Researcher: The target is a DUF3127 domain-containing protein: MEVIGKIKLINETQTFGSNGFRKREMVITTDEQYPQMILIEFIQDKVDLLNNYQVGQDVKVSINLRGREWINPQGEAKYFNAIQGWRIENLQQAAPQNMPPVDQFQPAPDLNTEEPDDLPF

The starting minibinder is: SSEEEAVLKALDRLLKENGDSIEEIVEGLAKLSERVPFSKELIDKIFDRIAKHKGEEEAAEILTEFLRRIQ

Predicted complex (target, then binder):
């Protein structure tokens, strides 16, 4: 199963446990009439697949759907879904000529005084 | 700390008695986190213990849901 879209964000790698279990989350925006923001997680060595990707790239991600049912003591069911990525490939122009990326001329970045919203709640 | 040891002991009991119910594990962790601060070190120990019972992927799923509920 595959999802096609543009990378909207890539989170930092989270590490769990004494053995260093790794997990990394990415969101893509689908190229549909009504775009969808799809959260995809990569685990363990699949985390390294994202090392060469960045926000704004058009990608095809091979995924597995994961689902669980949780039943609380009151007998109410909750459902948990996750989308796990196991392959990613770039769909943009596939052959940069091995030139180092030369940033196009950009003015010096303005220091953005955008508030840090200091208190995520 | 002795509080962290109490959390791990409660977790061991949860896993022994209710190991097939992710909801009870997550709810149990959430209740414990109201009483004891969960350091990174404690979270790693919780992960290791859950992983021994259920594997690392499910342990990560459980901790992800727990952290989402308290944050």
């Amino acid at each position: 199963m595959e999802v096609i879209g543009k990378i909207k964000l890539i989170n930092e790698t989270q590490t769990f446990g004494s053995n260093g279990f790794r997990k990394r989350e990415m969101v893509i925006t689908t190229d549909e009439q009504y775009p969808q923001m799809i959260l995809i997680e990569f685990i363990q060595d699949k985390v390294d697949l994202l090392n060469n990707y960045q926000v704004g790239q058009d990608v095809k991600v091979s995924i597995n759907l994961r689902g669980r049912e949780w039943i609380n003591p009151q007998g109410e069911a909750k459902y948990f879904n996750a989308i796990q990525g196991w392959r990613i490939e770039n769909l943009q122009q596939a052959a940069p000529q091995n030139m180092p990326p030369v940033d196009q001329f950009q003015p010096a970045p303005d220091l953005n005084t955008e508030e840090p919203d200091d208190l995520p709640f | 700390s002795s509080e962290e040891e109490a959390v791990l002991k409660a977790l061991d009991r949860l896993l022994k008695e209710n190991g097939d119910s992710i909801e009870e594990i997550v709810e149990g962790l959430a209740k414990l986190s109201e009483r004891v601060p969960f350091s990174k070190e404690l979270i790693d120990k919780i992960f290791d213990r859950i992983a021994k019972h259920k594997g690392e992927e499910e342990a990560a799923e459980i901790l992800t849901e727990f952290l989402r509920r308290i944050q």

Modeller: All structures and binding changes here are computed predictions, not laboratory measurements.

Researcher: What happens with F to L at position 47 and E to I at position 65?

Modeller: Binder F47 rests against target F16, G17 and F21, and binder E65 against target W70. Predicted binding is greatly reduced, with no reliable placement of the binder. Leucine may cover the aromatic patch poorly, though either replacement could be responsible.

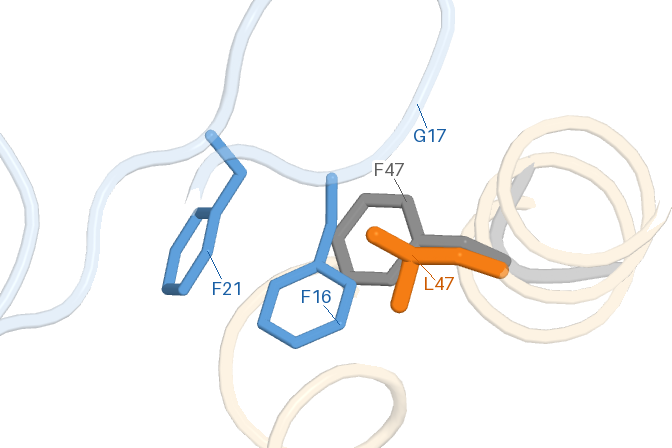
F to L at position 47, overlaid on the parent's pose by target F16, G17 and F21, with the old side chain gray, the new orange and target residues blue. These views use one predicted model apiece and draw its polar contacts as dashes; the description keeps to bonds found in a majority of the models.

Researcher: And T to D at position 64?

Modeller: The threonine hydrogen-bonds to target K23. Predicted binding is essentially unchanged, so the parent stays. Aspartate forms a salt bridge with K23 but sits near target E25, so attraction and repulsion may cancel.

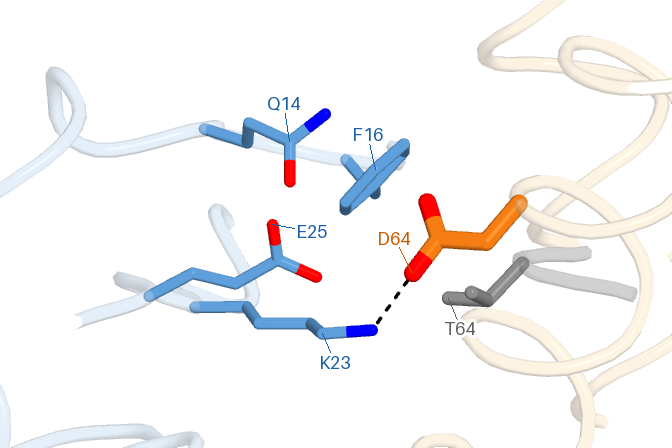
T to D at position 64, beside target K23 and E25.

Researcher: What about F to Y at position 47, D to V at 48 and R to D at 69?

Modeller: Binder F47 covers the aromatic patch, D48 hydrogen-bonds to the side chain and backbone of target S18, and binder R69 lies near the like-charged target K78. Predicted binding is sharply reduced, and the pose is uncertain. Valine cannot make those hydrogen bonds, one possible cause among three changes.

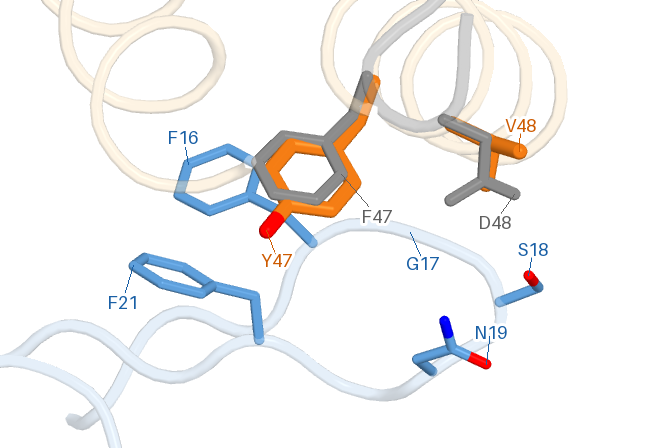
F to Y at position 47 and D to V at 48, overlaid on the parent's pose by target F16, S18 and F21.

Researcher: E to I at position 56?

Modeller: The glutamate touches target F21 and hydrogen-bonds to target Q44. This variant has reduced predicted binding. Isoleucine keeps the F21 contact but loses the hydrogen bond, and the binder shifts, suggesting that the polar tip helps position this parent.

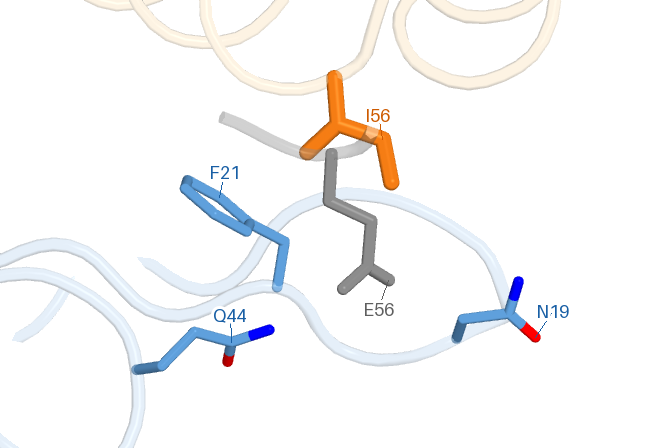
E to I at position 56, near target F21 and Q44.

Researcher: How about S to W at position 21, E to Q at 57 and T to W at 64?

Modeller: Binder S21 grazes target I71, the glutamate touches target I43 and pairs with target R66, and the threonine bonds to target K23. Predicted binding is reduced. Binder W21 reaches target I71, N72 and P73, and binder W64 meets target E25. That may not repay losing the K23 bond and trading the R66 salt bridge for a hydrogen bond.

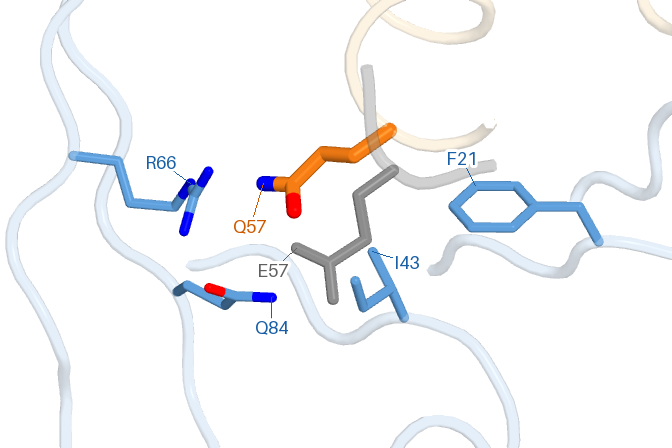
E to Q at position 57, near target I43 and R66.

Researcher: What does E to M at position 61 do?

Modeller: The glutamate forms a salt bridge with target R68. The replacement leaves predicted binding about the same and is not kept. Methionine lies against that arginine, perhaps compensating for the lost charge pair.

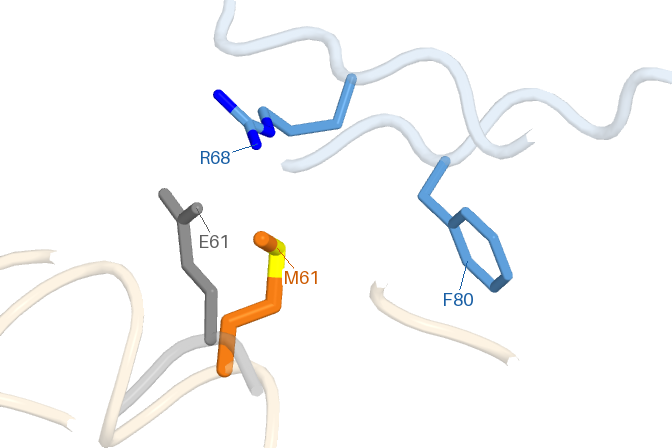
E to M at position 61, with target R68 and F80.

Researcher: D to R at position 48, with E to D at 58?

Modeller: Binder D48 holds the target loop at G17 and S18, while binder E58 pairs with target R68. Predicted binding is greatly reduced, and no dependable pose emerges. Arginine may fit the loop badly, or the shorter acid may miss its partner.

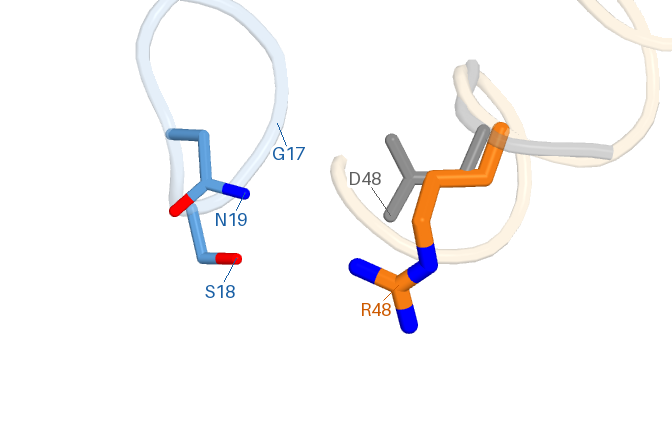
D to R at position 48, by target G17, S18 and N19.

Researcher: And L to K at position 63?

Modeller: The leucine sits against target F16. This replacement alone greatly reduces predicted binding. The complex is too uncertain for contacts to be read, but burying a charge against a phenyl ring is probably costly.

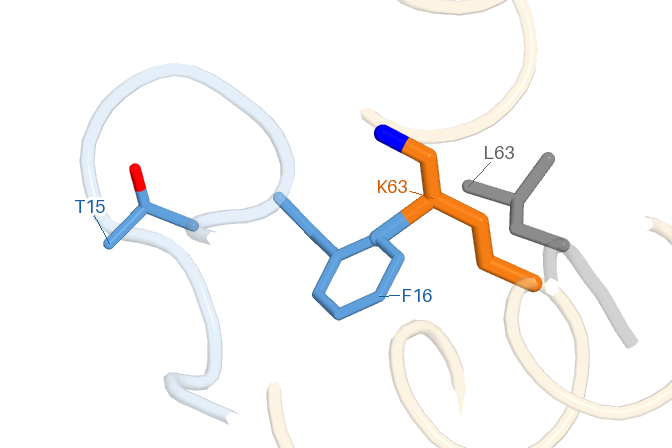
L to K at position 63, by target T15 and F16.

Researcher: What about D to T at position 48 and L to V at 63?

Modeller: The old residues contact target S18 and F16, respectively. Predicted binding is much reduced, with no trustworthy pose. Valine is hydrophobic but may be too short, and threonine lacks the carboxylate; their effects cannot be separated.

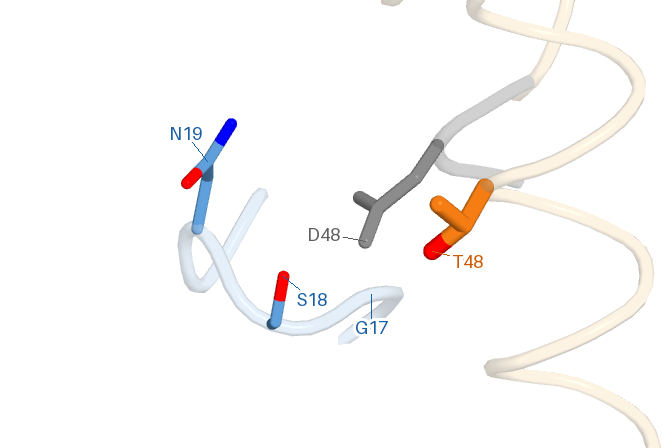
D to T at position 48, near target G17, S18 and N19.

Researcher: D to Y at position 48, with L to M at 67?

Modeller: The aspartate bonds to target S18, while the leucine only brushes target F16. Again predicted binding is greatly reduced and the placement is unresolved. A bulky ring may suit the loop poorly, although methionine could contribute.

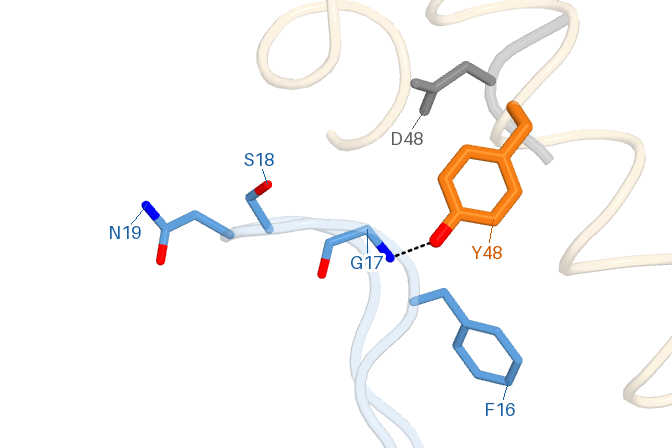
D to Y at position 48, with target F16, G17, S18 and N19.

Researcher: How about E to N at position 24 and E to D at 61?

Modeller: Binder E24 skims target P73, and binder E61 pairs with target R68. Predicted binding is improved, and this variant becomes the parent. Binder N24 stays peripheral, while D61 bridges to both target R66 and R68, despite nearby target E41. The double pairing may help, but neither replacement is tested alone.

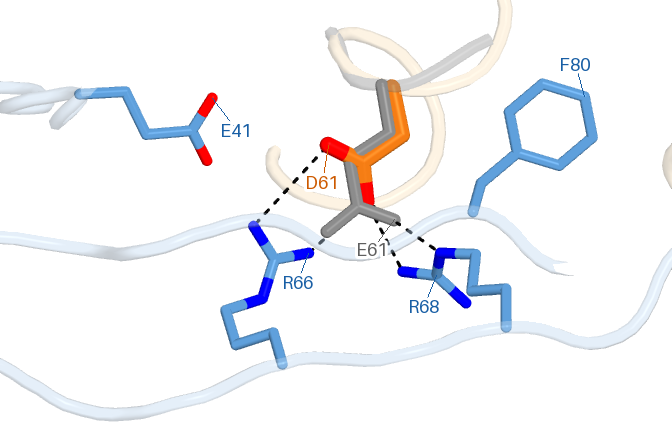
E to D at position 61, among target E41, R66 and R68.

Researcher: What does D to N at position 44 do?

Modeller: The aspartate touches target G17 and hydrogen-bonds to its backbone. Against the new parent, predicted binding is reduced. Asparagine keeps both interactions, so the contacts do not explain the loss.

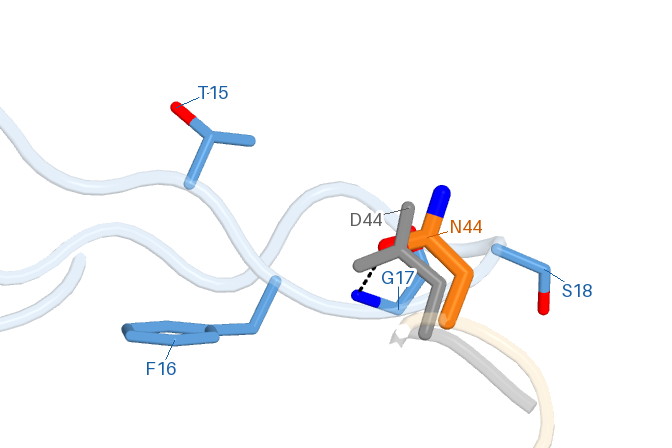
D to N at position 44, beside target G17 and S18.

Researcher: E to D at position 27, E to V at 56 and E to P at 65?

Modeller: The first glutamate grazes target P73, the second contacts target F21 and Q44, and the third lies against target W70 and F80. Together the replacements reduce predicted binding. Valine keeps only F21, and the other two make no lasting contact. Proline may also distort its helix.

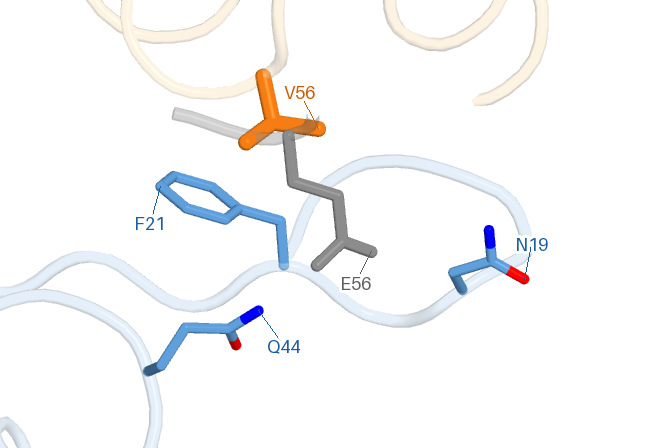
E to V at position 56, near target F21 and Q44.

Researcher: And E to M at position 56 with E to Y at 58?

Modeller: These glutamates bond to target Q44 and pair with target R68, respectively. Predicted binding is reduced. Methionine retains contact with target F21 only, and tyrosine hardly reaches the arginine, so the lost polar interactions are a plausible cause.

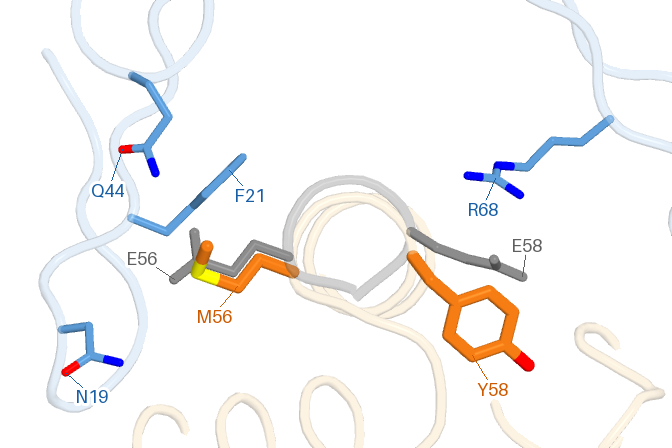
E to M at position 56 and E to Y at 58, with target F21, Q44 and R68.

Researcher: What about D to S at position 48?

Modeller: The aspartate lies against target G17 and S18, hydrogen-bonding to the latter. Serine gives reduced predicted binding. It merely brushes the loop, and several contacts elsewhere rearrange. Polarity alone seems insufficient without aspartate's reach or charge.

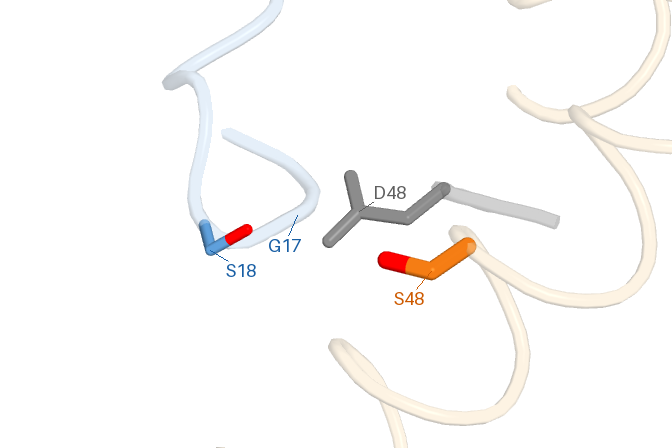
D to S at position 48, by target G17 and S18.

Researcher: N to E at position 24, D to E at 61 and T to E at 64?

Modeller: The asparagine skims target I71 and P73, the aspartate pairs with target R66 and R68, and the threonine bonds to target K23. Predicted binding is about unchanged, and the parent stays. Binder E24 touches target P73, and binder E61 loses the R66 pairing. Binder E64 bridges to target K23 near the like-charged E25, so gains and losses may balance.

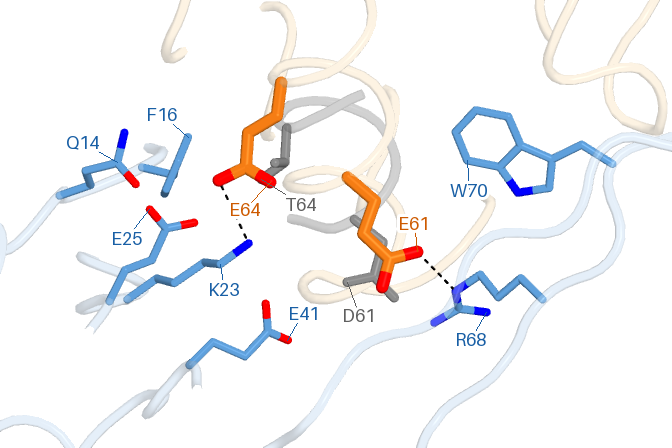
D to E at position 61 and T to E at 64, with target K23, E25, E41 and R68.

Researcher: How about D to G at position 20, S to D at 21 and L to I at 67?

Modeller: In the binder's loop, D20 has no stable contact and S21 grazes target I71; the helical leucine brushes target F16. Predicted binding is improved, and all three replacements carry forward. Binder D21 meets target N72, while binder G20 and I67 make no persistent contact. Binder D61 and I62 now reach target W70, so the benefit may be partly indirect.

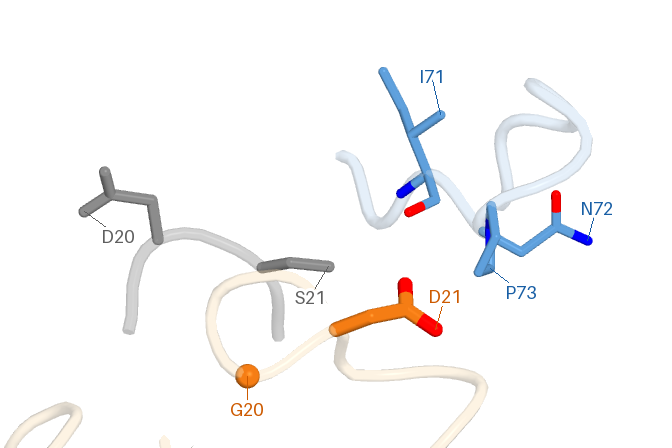
S to D at position 21 and D to G at 20, near target I71, N72 and P73.

Researcher: And I to P at position 22?

Modeller: The isoleucine rests on target W70. This replacement improves predicted binding and is kept. The pose shifts, and proline touches both target W70 and F80. Binder G19 gains a backbone hydrogen bond to W70, and binder D21 touches that ring and pairs with target K78, though a few other contacts disappear. Proline often suits the start of a helix and may organize the adjoining loop.

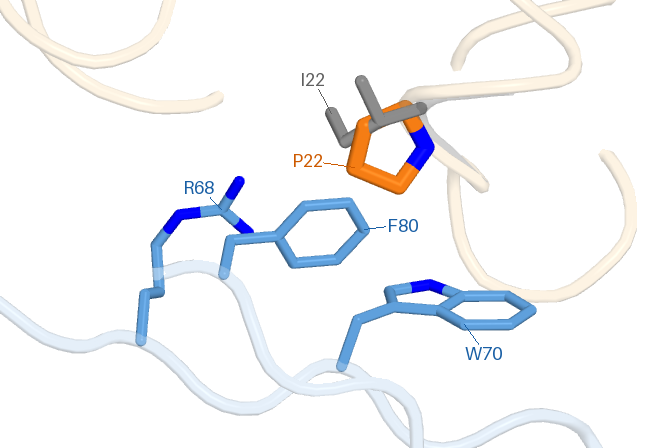
I to P at position 22, with the old binder overlaid on the new pose by target R68, W70 and F80.

Researcher: Which design is best overall?

Modeller: That variant, with predicted binding greatly improved over the start. It carries G20, D21, P22, N24, D61 and I67: SSEEEAVLKALDRLLKENGGDPENIVEGLAKLSERVPFSKELIDKIFDRIAKHKGEEEAADILTEFIRRIQ

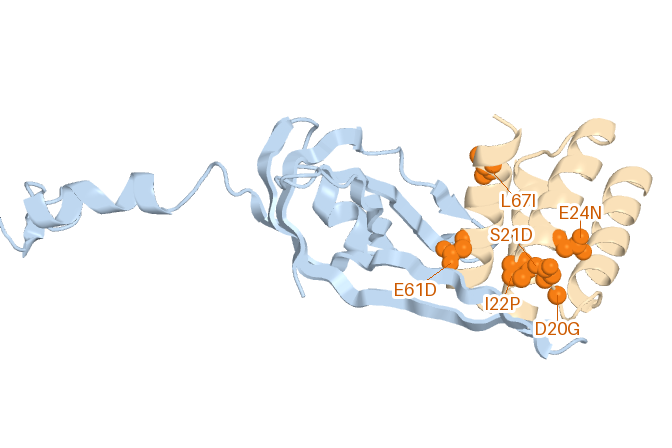
The final complex, with the target pale blue, the binder pale orange and side chains differing from the start as orange spheres.

Researcher: What does this target want from a binder?

Modeller: The predictions favor hydrophobic cover for two aromatic patches: binder F47, A60, L63 and I67 over target F16 and F21, and binder P22 against target W70 and F80. They also favor aspartates at binder positions 44 and 48, hydrogen-bonding to the target's G17 and S18 loop.

Acids at binder positions 21, 23 and 58 complement target K78 and R68. Glutamate is preferred at binder position 56, although its bond to target Q44 is absent from the final pose. Binder positions 61 and 64, which end up by target K23 and Q14, are more tolerant.

The predictions argue against lysine at 63, asparagine at 44, hydrophobic replacements at 56 and giving up D48. Changing F47 also looks risky, though that evidence comes only from combined replacements.